# Designing a minibinder for an Enterococcus HIT family protein

The target is a HIT family protein from an unclassified Enterococcus.

Target sequence: MTTCVFCDIISRKIPGKIIFENAKTLAFLSNKADVSGHILIIPKDHCTDLNDITDENFIELQKTLLKINNHIINSCGYTGVNILMASGESAGQSIRHVHFHLIPRNFHDNIVAWPELSKEKKETSDELYQKLKITN

Starting binder: GYVRATVHDLTAPRDKSEEVDAYRDGDRLYVEYDGETYVAFQYDEDNPYAAAVIDDDDIPLAFVEVERRR

The two are predicted to dock like this:
């Protein structure tokens, strides 16, 4: 079971509109016609989620993300960018290859890209802090 | 015939997928998603478990992953 749609886009088995490509990363359009722009940014080396990506691949991915974000703002006439990522099944990650969503934004564009959080609390802040703090 | 599959929507501004019953006719899979019917194509002749929906502008809209059966 080695099928990955993003690897198949990287290898050009599936066509795509490439925004940017270097030795380690690929960015391509994945927007619906007549809707907002939507760009996917992926590492070329297959890694499932942030738990198994290497530091090198993660750093190169962030350089590409920054480059494209700045291009969108400085050259394409947008005033903002939503950047979203799901790492792991419980976060809703659908494709098991690390990817970032970049959605160019302008005022009044009628795009809903930011998730709503549940208002039901399950744990106190102290419980969360004790669970989440990093100890050396 | 019908196979169980997952549609991964590549166009959503966040990760989105849905399990569906897709109808296979050769290298084509017909899926209903978001109230629309899409045709996904098996783009690798050696892999009947993977198909893609690609629009007229060569934008990949969705990946259809067929559930493996015995």

All structures and binding effects described here are predicted by computation, not measured.

## The binder's first loop and its neighbours

Problem: Binder loop residue T11 rests against target S30, N31 and K32, its backbone hydrogen-bonding to H38, while binder P13 touches target I103. What does T11A+P13Y do?

Solution: It ranks better and becomes the reference. A11 keeps target N31 and K32, while Y13 reaches target V35, H38, I103 and I111 and hydrogen-bonds to the S36 backbone. The ring plausibly covers this largely hydrophobic patch better, though either mutation could be responsible.

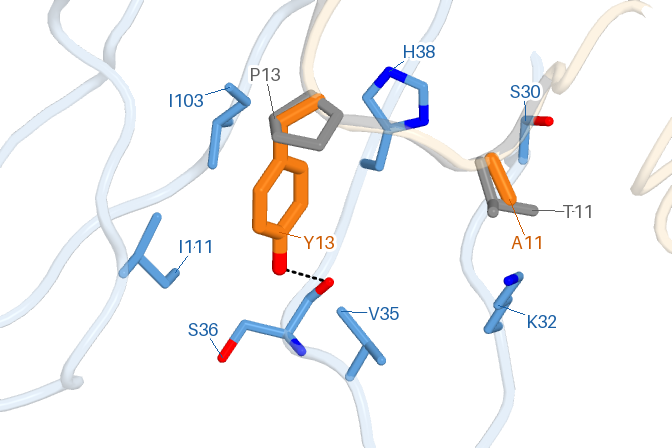
T11A+P13Y near target K32, V35, H38, I103 and I111, with old side chains gray, new ones orange and target residues blue. The close-ups each come from a single predicted structure, whose polar contacts are dashed; the description keeps to bonds found in a majority of the models.

Problem: K16, on the binder's second strand, grazes target S94, and loop residue D58 lies against target P15. How does K16Y+D58T fare?

Solution: It ranks far worse. The binder cannot be placed reliably, so there are no contacts to explain why.

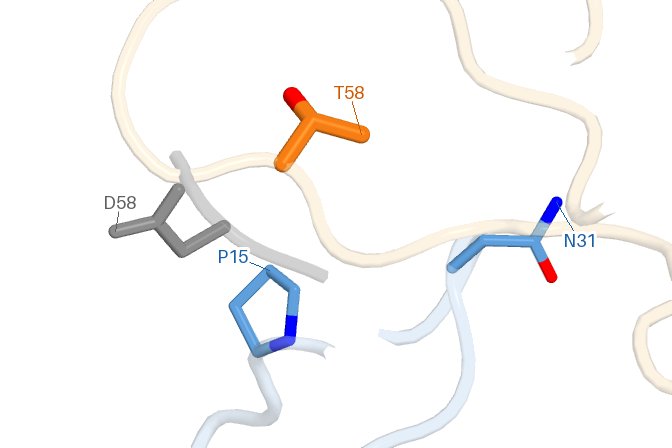
D58T beside target P15 and N31.

Problem: Binder loop residue L10 touches target F6 and I95, with backbone hydrogen bonds to S30 and H38. What happens with L10F?

Solution: This variant ranks better and is carried forward. F10 loses those bonds but keeps target F6 and I95 and also presses against V5, S30 and L40. The larger ring probably fills this hydrophobic pocket more completely.

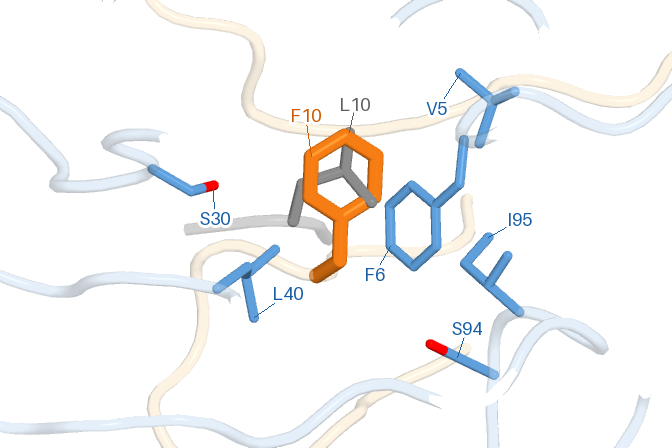
L10F among target V5, F6, S30, L40 and I95.

Problem: Binder F10 occupies that pocket, while second-strand D15 touches target Q93 and hydrogen-bonds to S94, H99 and H101. Where does F10H+D15S land?

Solution: Far worse than the reference. H10 hydrogen-bonds to target S30 but loses V5 and F6, and S15 bonds only to the target G92 backbone. Both a polar ring in a greasy pocket and the lost aspartate network could contribute.

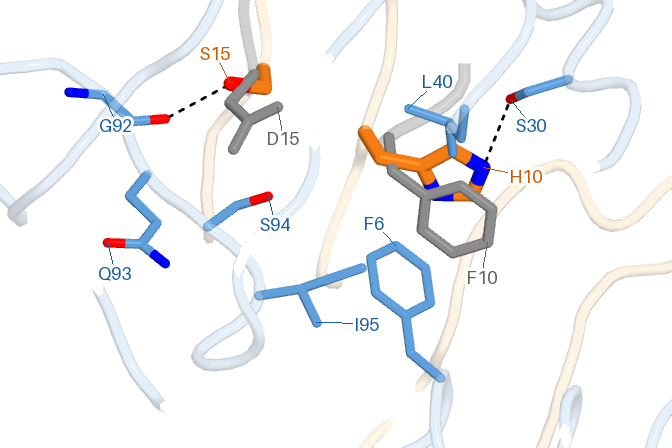
F10H+D15S with target F6, S30, L40, G92, S94 and I95.

## Around target K13, K17 and K32

Problem: Binder loop residue D44 forms a salt bridge with target K13, and sixth-strand L61 leans on target K32. What follows from D44S+L61A?

Solution: The pair ranks far worse. S44 has no lasting partner, while A61 still reaches target K32. Losing the charge pair is a likely cost, but trimming the leucine may matter too.

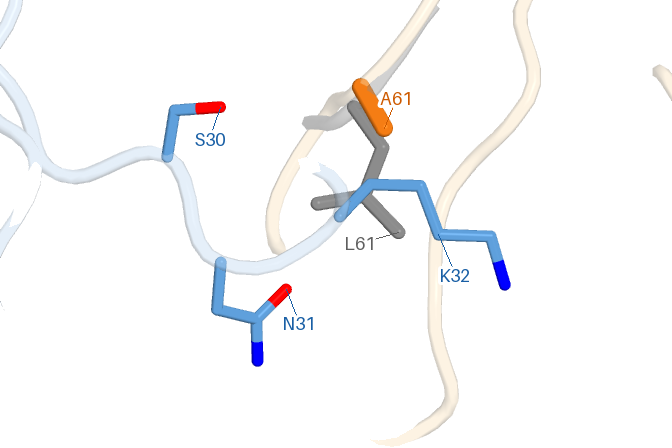
L61A next to target S30, N31 and K32.

Problem: Binder loop residue A11 touches target K32, and its backbone hydrogen-bonds to target H38. How does A11L compare?

Solution: It ranks worse. L11 contacts target K32, V35 and H38, but the backbone bond disappears and binder Y13 loses target H38 and I111. The added bulk seems to displace the neighbouring ring.

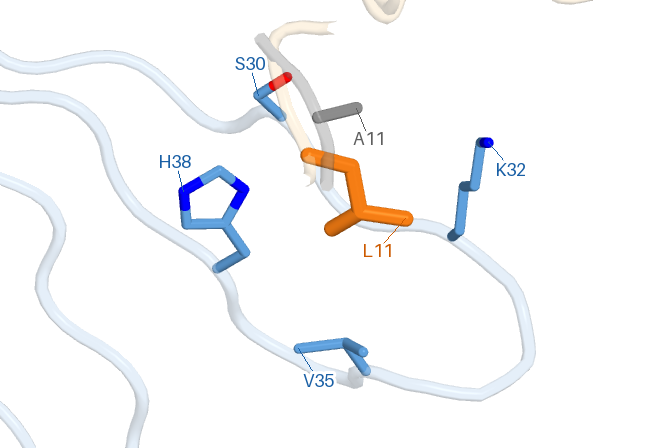
A11L near target S30, K32, V35 and H38.

Problem: Binder loop residue D57 hydrogen-bonds through its backbone to target K17. What is the effect of D57E?

Solution: The ranking is about the same, and the reference keeps D57. E57 makes the same bond, which presumably depends little on side-chain length.

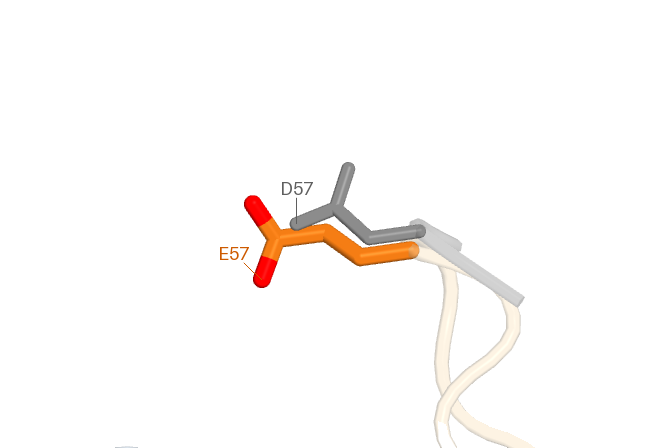
D57E, with no target residue near enough to draw.

Problem: In the same binder loop, D58 touches target P15, and I59 lies across target K17, L29 and S30. What about D58N+I59P?

Solution: This ranks far worse. N58 shifts to target N31, while P59 touches target G16, F28 and S30 and bonds through its backbone to N31. Binder D9 and D34 lose salt bridges to target K32. Proline's rigidity may reshape the loop, though its effect is not isolated.

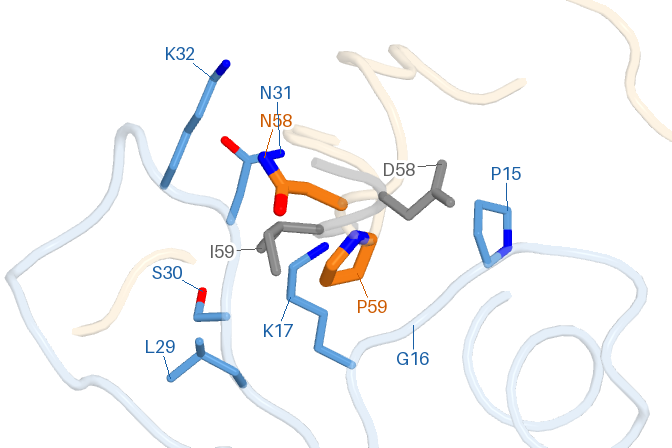
D58N+I59P with target P15, G16, K17, L29, S30 and N31.

## Target I14 and P15, and the histidine site

Problem: F41, on the binder's fourth strand, has no consistent target partner, and fifth-strand A52 only brushes target I14. How does F41W+A52V rank?

Solution: Better, and both mutations join the reference. W41 reaches target P15, and V52 settles against target I14, which binder I54 no longer touches. Together the larger side chains probably close a gap over this nonpolar surface.

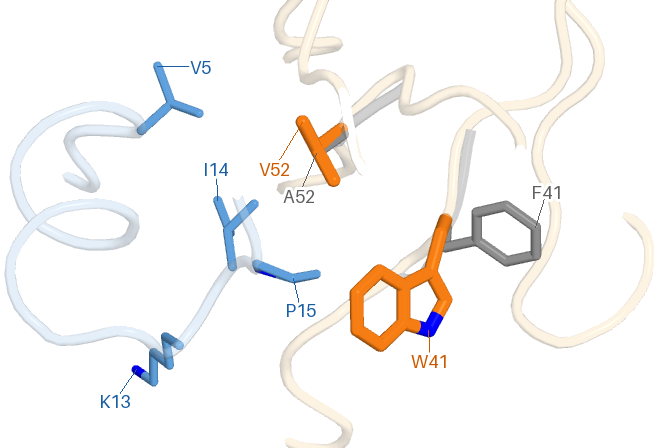
F41W+A52V facing target V5, K13, I14 and P15.

Problem: Binder D15 hydrogen-bonds to target S94, H99 and H101. Binder loop residue P60 touches target I9 and F28, its backbone bonding to S30. What does D15N+P60V do?

Solution: It ranks worse. Of those three bonding partners, N15 keeps only target H99, and V60 merely skims the target. A thinner polar network and looser packing are both plausible causes.

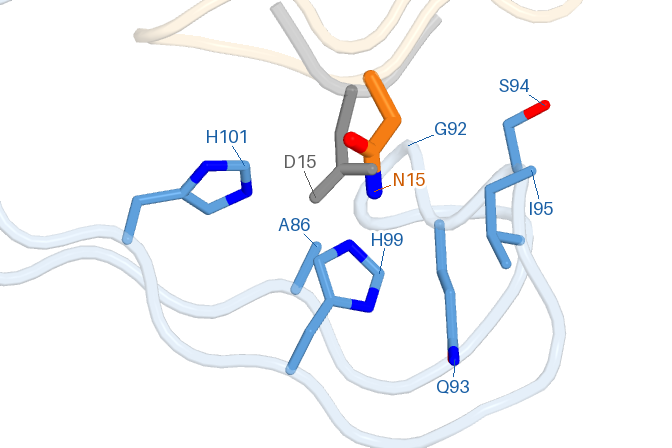
D15N among target Q93, S94, H99 and H101.

Problem: Binder V52 sits against target I14, and binder I59 against target K17, L29 and S30. What comes of V52W+I59Y?

Solution: The variant ranks far worse. W52 finds no stable contact, Y59 trades target S30 for N31, and binder D57 loses its bond to target K17. One or both rings may be too large for these positions.

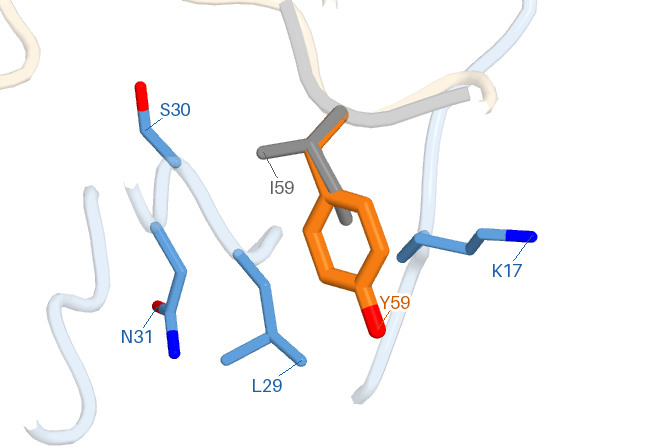
I59Y beside target K17, L29, S30 and N31.

Problem: Binder F10 contacts target V5, F6, S30, L40 and I95, while binder D15 bonds to target S94, H99 and H101. How does F10L+D15N fare?

Solution: It comes out far worse. L10 no longer reaches target L40, consistent with the earlier preference for phenylalanine. N15 still bonds to both histidines, so any cost there may reflect the missing charge.

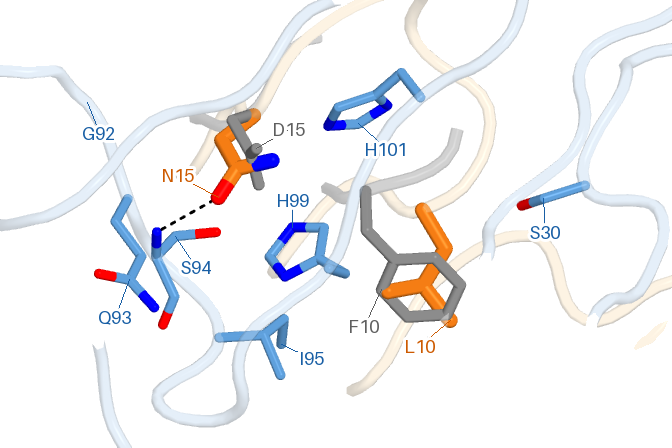
F10L+D15N with target S30, Q93, S94, I95, H99 and H101.

Problem: Binder D15 engages that same polar site, and binder W41 covers target P15. Where does D15V+W41F land?

Solution: It ranks worse than the reference. Neither new residue stays in contact with the target. Valine's side chain cannot hydrogen-bond and phenylalanine apparently falls short of P15, so both may contribute.

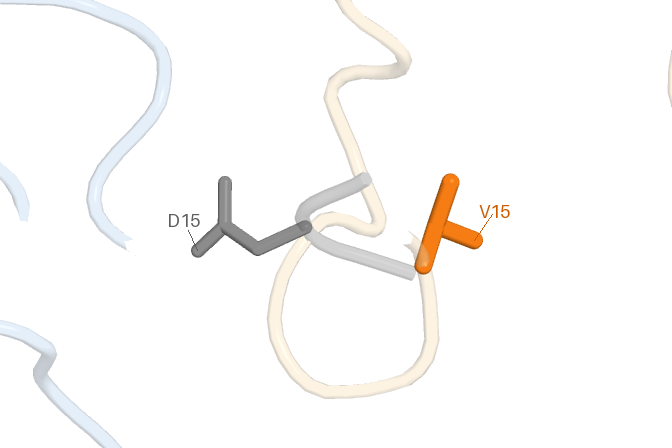
D15V, with the old binder overlaid on the new pose and no target residue near enough to draw.

## Loops facing target K32, I103 and D8

Problem: In the binder's first loop, A11 touches target K32 and A12 grazes target H38. What happens with A11V+A12R?

Solution: The pair ranks far worse. V11 adds target S30 and a backbone bond to H38, but R12 brings a positive charge close to target K32. Repulsion is a likely cause, perhaps compounded by bulk at position 11.

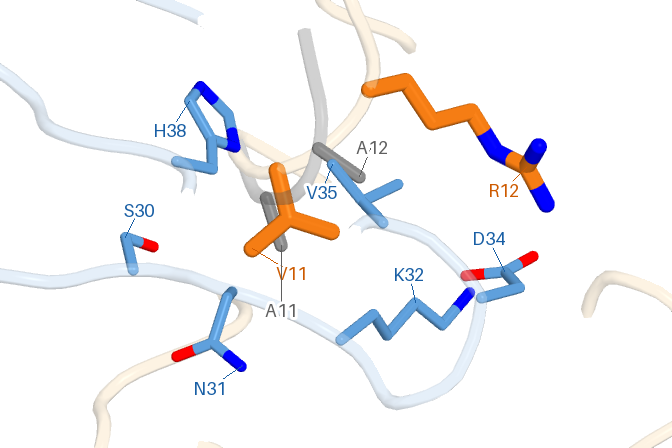
A11V+A12R near target S30, K32, D34 and H38.

Problem: Binder loop residue Y13 lies on target V35, I103 and I111. How does Y13F compare?

Solution: It ranks about level, so Y13 stays. F13 keeps target I103 and I111 and exchanges V35 for N82, L84 and A113. This suggests that the ring matters more than its hydroxyl.

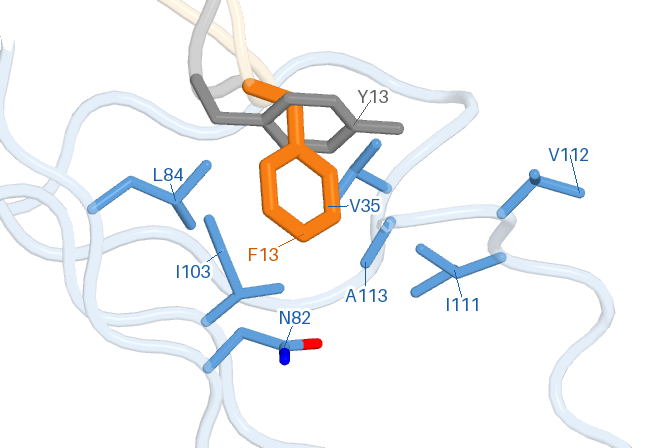
Y13F among target V35, N82, L84, I103, I111 and A113.

Problem: Binder loop residue Y43 hydrogen-bonds to target D8 and touches K13 and I14, while binder L61 meets target K32. What is the effect of Y43H+L61H?

Solution: The result ranks far worse. H43 keeps target D8 and I14 but loses K13, and H61 retains target K32 and adds a bond to the N31 backbone. Binder F10 also loses target S30. The new bond apparently cannot offset poorer packing.

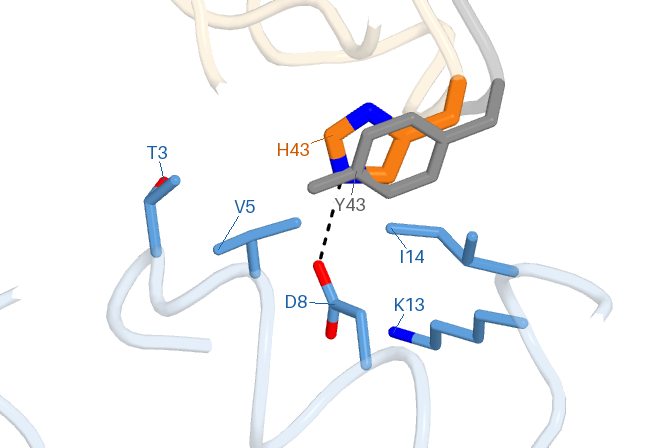
Y43H beside target D8, K13 and I14.

Problem: D9, on the binder's first strand, forms a salt bridge with target K32, which binder A11 also touches. What does D9E+A11K do?

Solution: It ranks far worse. E9 lacks the salt bridge and bonds through its backbone to target S94, while K11 moves to target A33 and D34. The longer side chains may disturb the fit around target K32, which could also repel the new lysine.

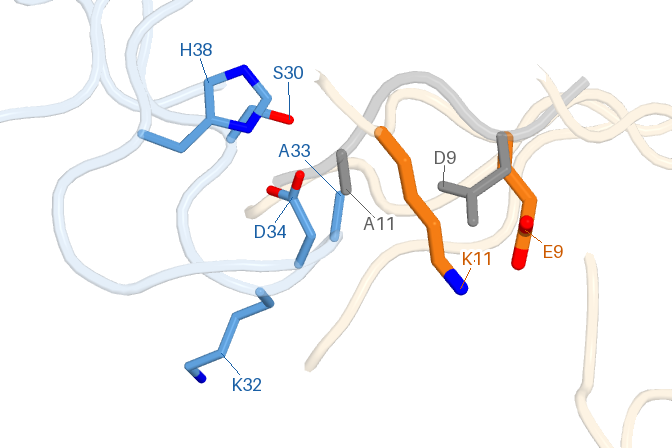
D9E+A11K with target S30, K32, A33, D34 and H38.

## The whole interface

The best design carries L10F+T11A+P13Y+F41W+A52V. It ranks far better than the start, and its interface is predicted with confidence.

Final binder: GYVRATVHDFAAYRDKSEEVDAYRDGDRLYVEYDGETYVAWQYDEDNPYAAVVIDDDDIPLAFVEVERRR

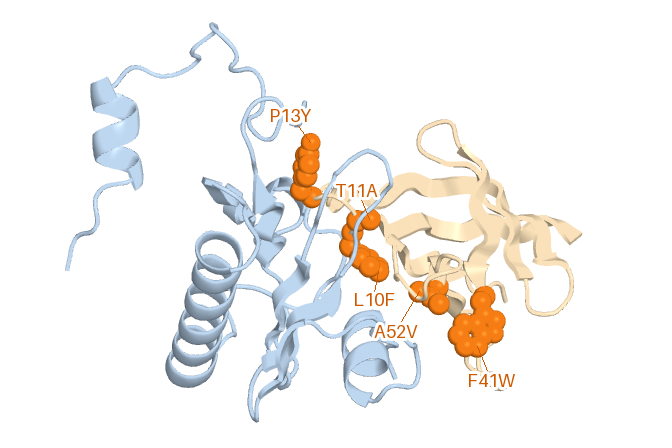
The final complex, with the target pale blue, the binder pale orange and side chains that differ from the start as orange spheres.

The predictions favor two aromatic anchors in the binder's first loop: phenylalanine at 10, in the pocket of target V5, F6, L40 and I95, and tyrosine or phenylalanine at 13, over target I103 and I111. Between them, they favor small alanines at 11 and 12.

Other preferences come from paired mutations and are less certain. The predictions favor binder W41 and V52 over target P15 and I14, with binder Y43, I59, P60 and L61 preserved for packing. They also favor aspartates at binder 15, facing target S94, H99 and H101, and at 9 and 44, pairing with target K32 and K13 respectively. Binder 57 accepts either acidic residue.

On the binder, the changes to avoid are bulk at 11 and, more tentatively, positive charge near target K32, histidine in place of the packing residues, proline at 59, and large rings at 52 or 59.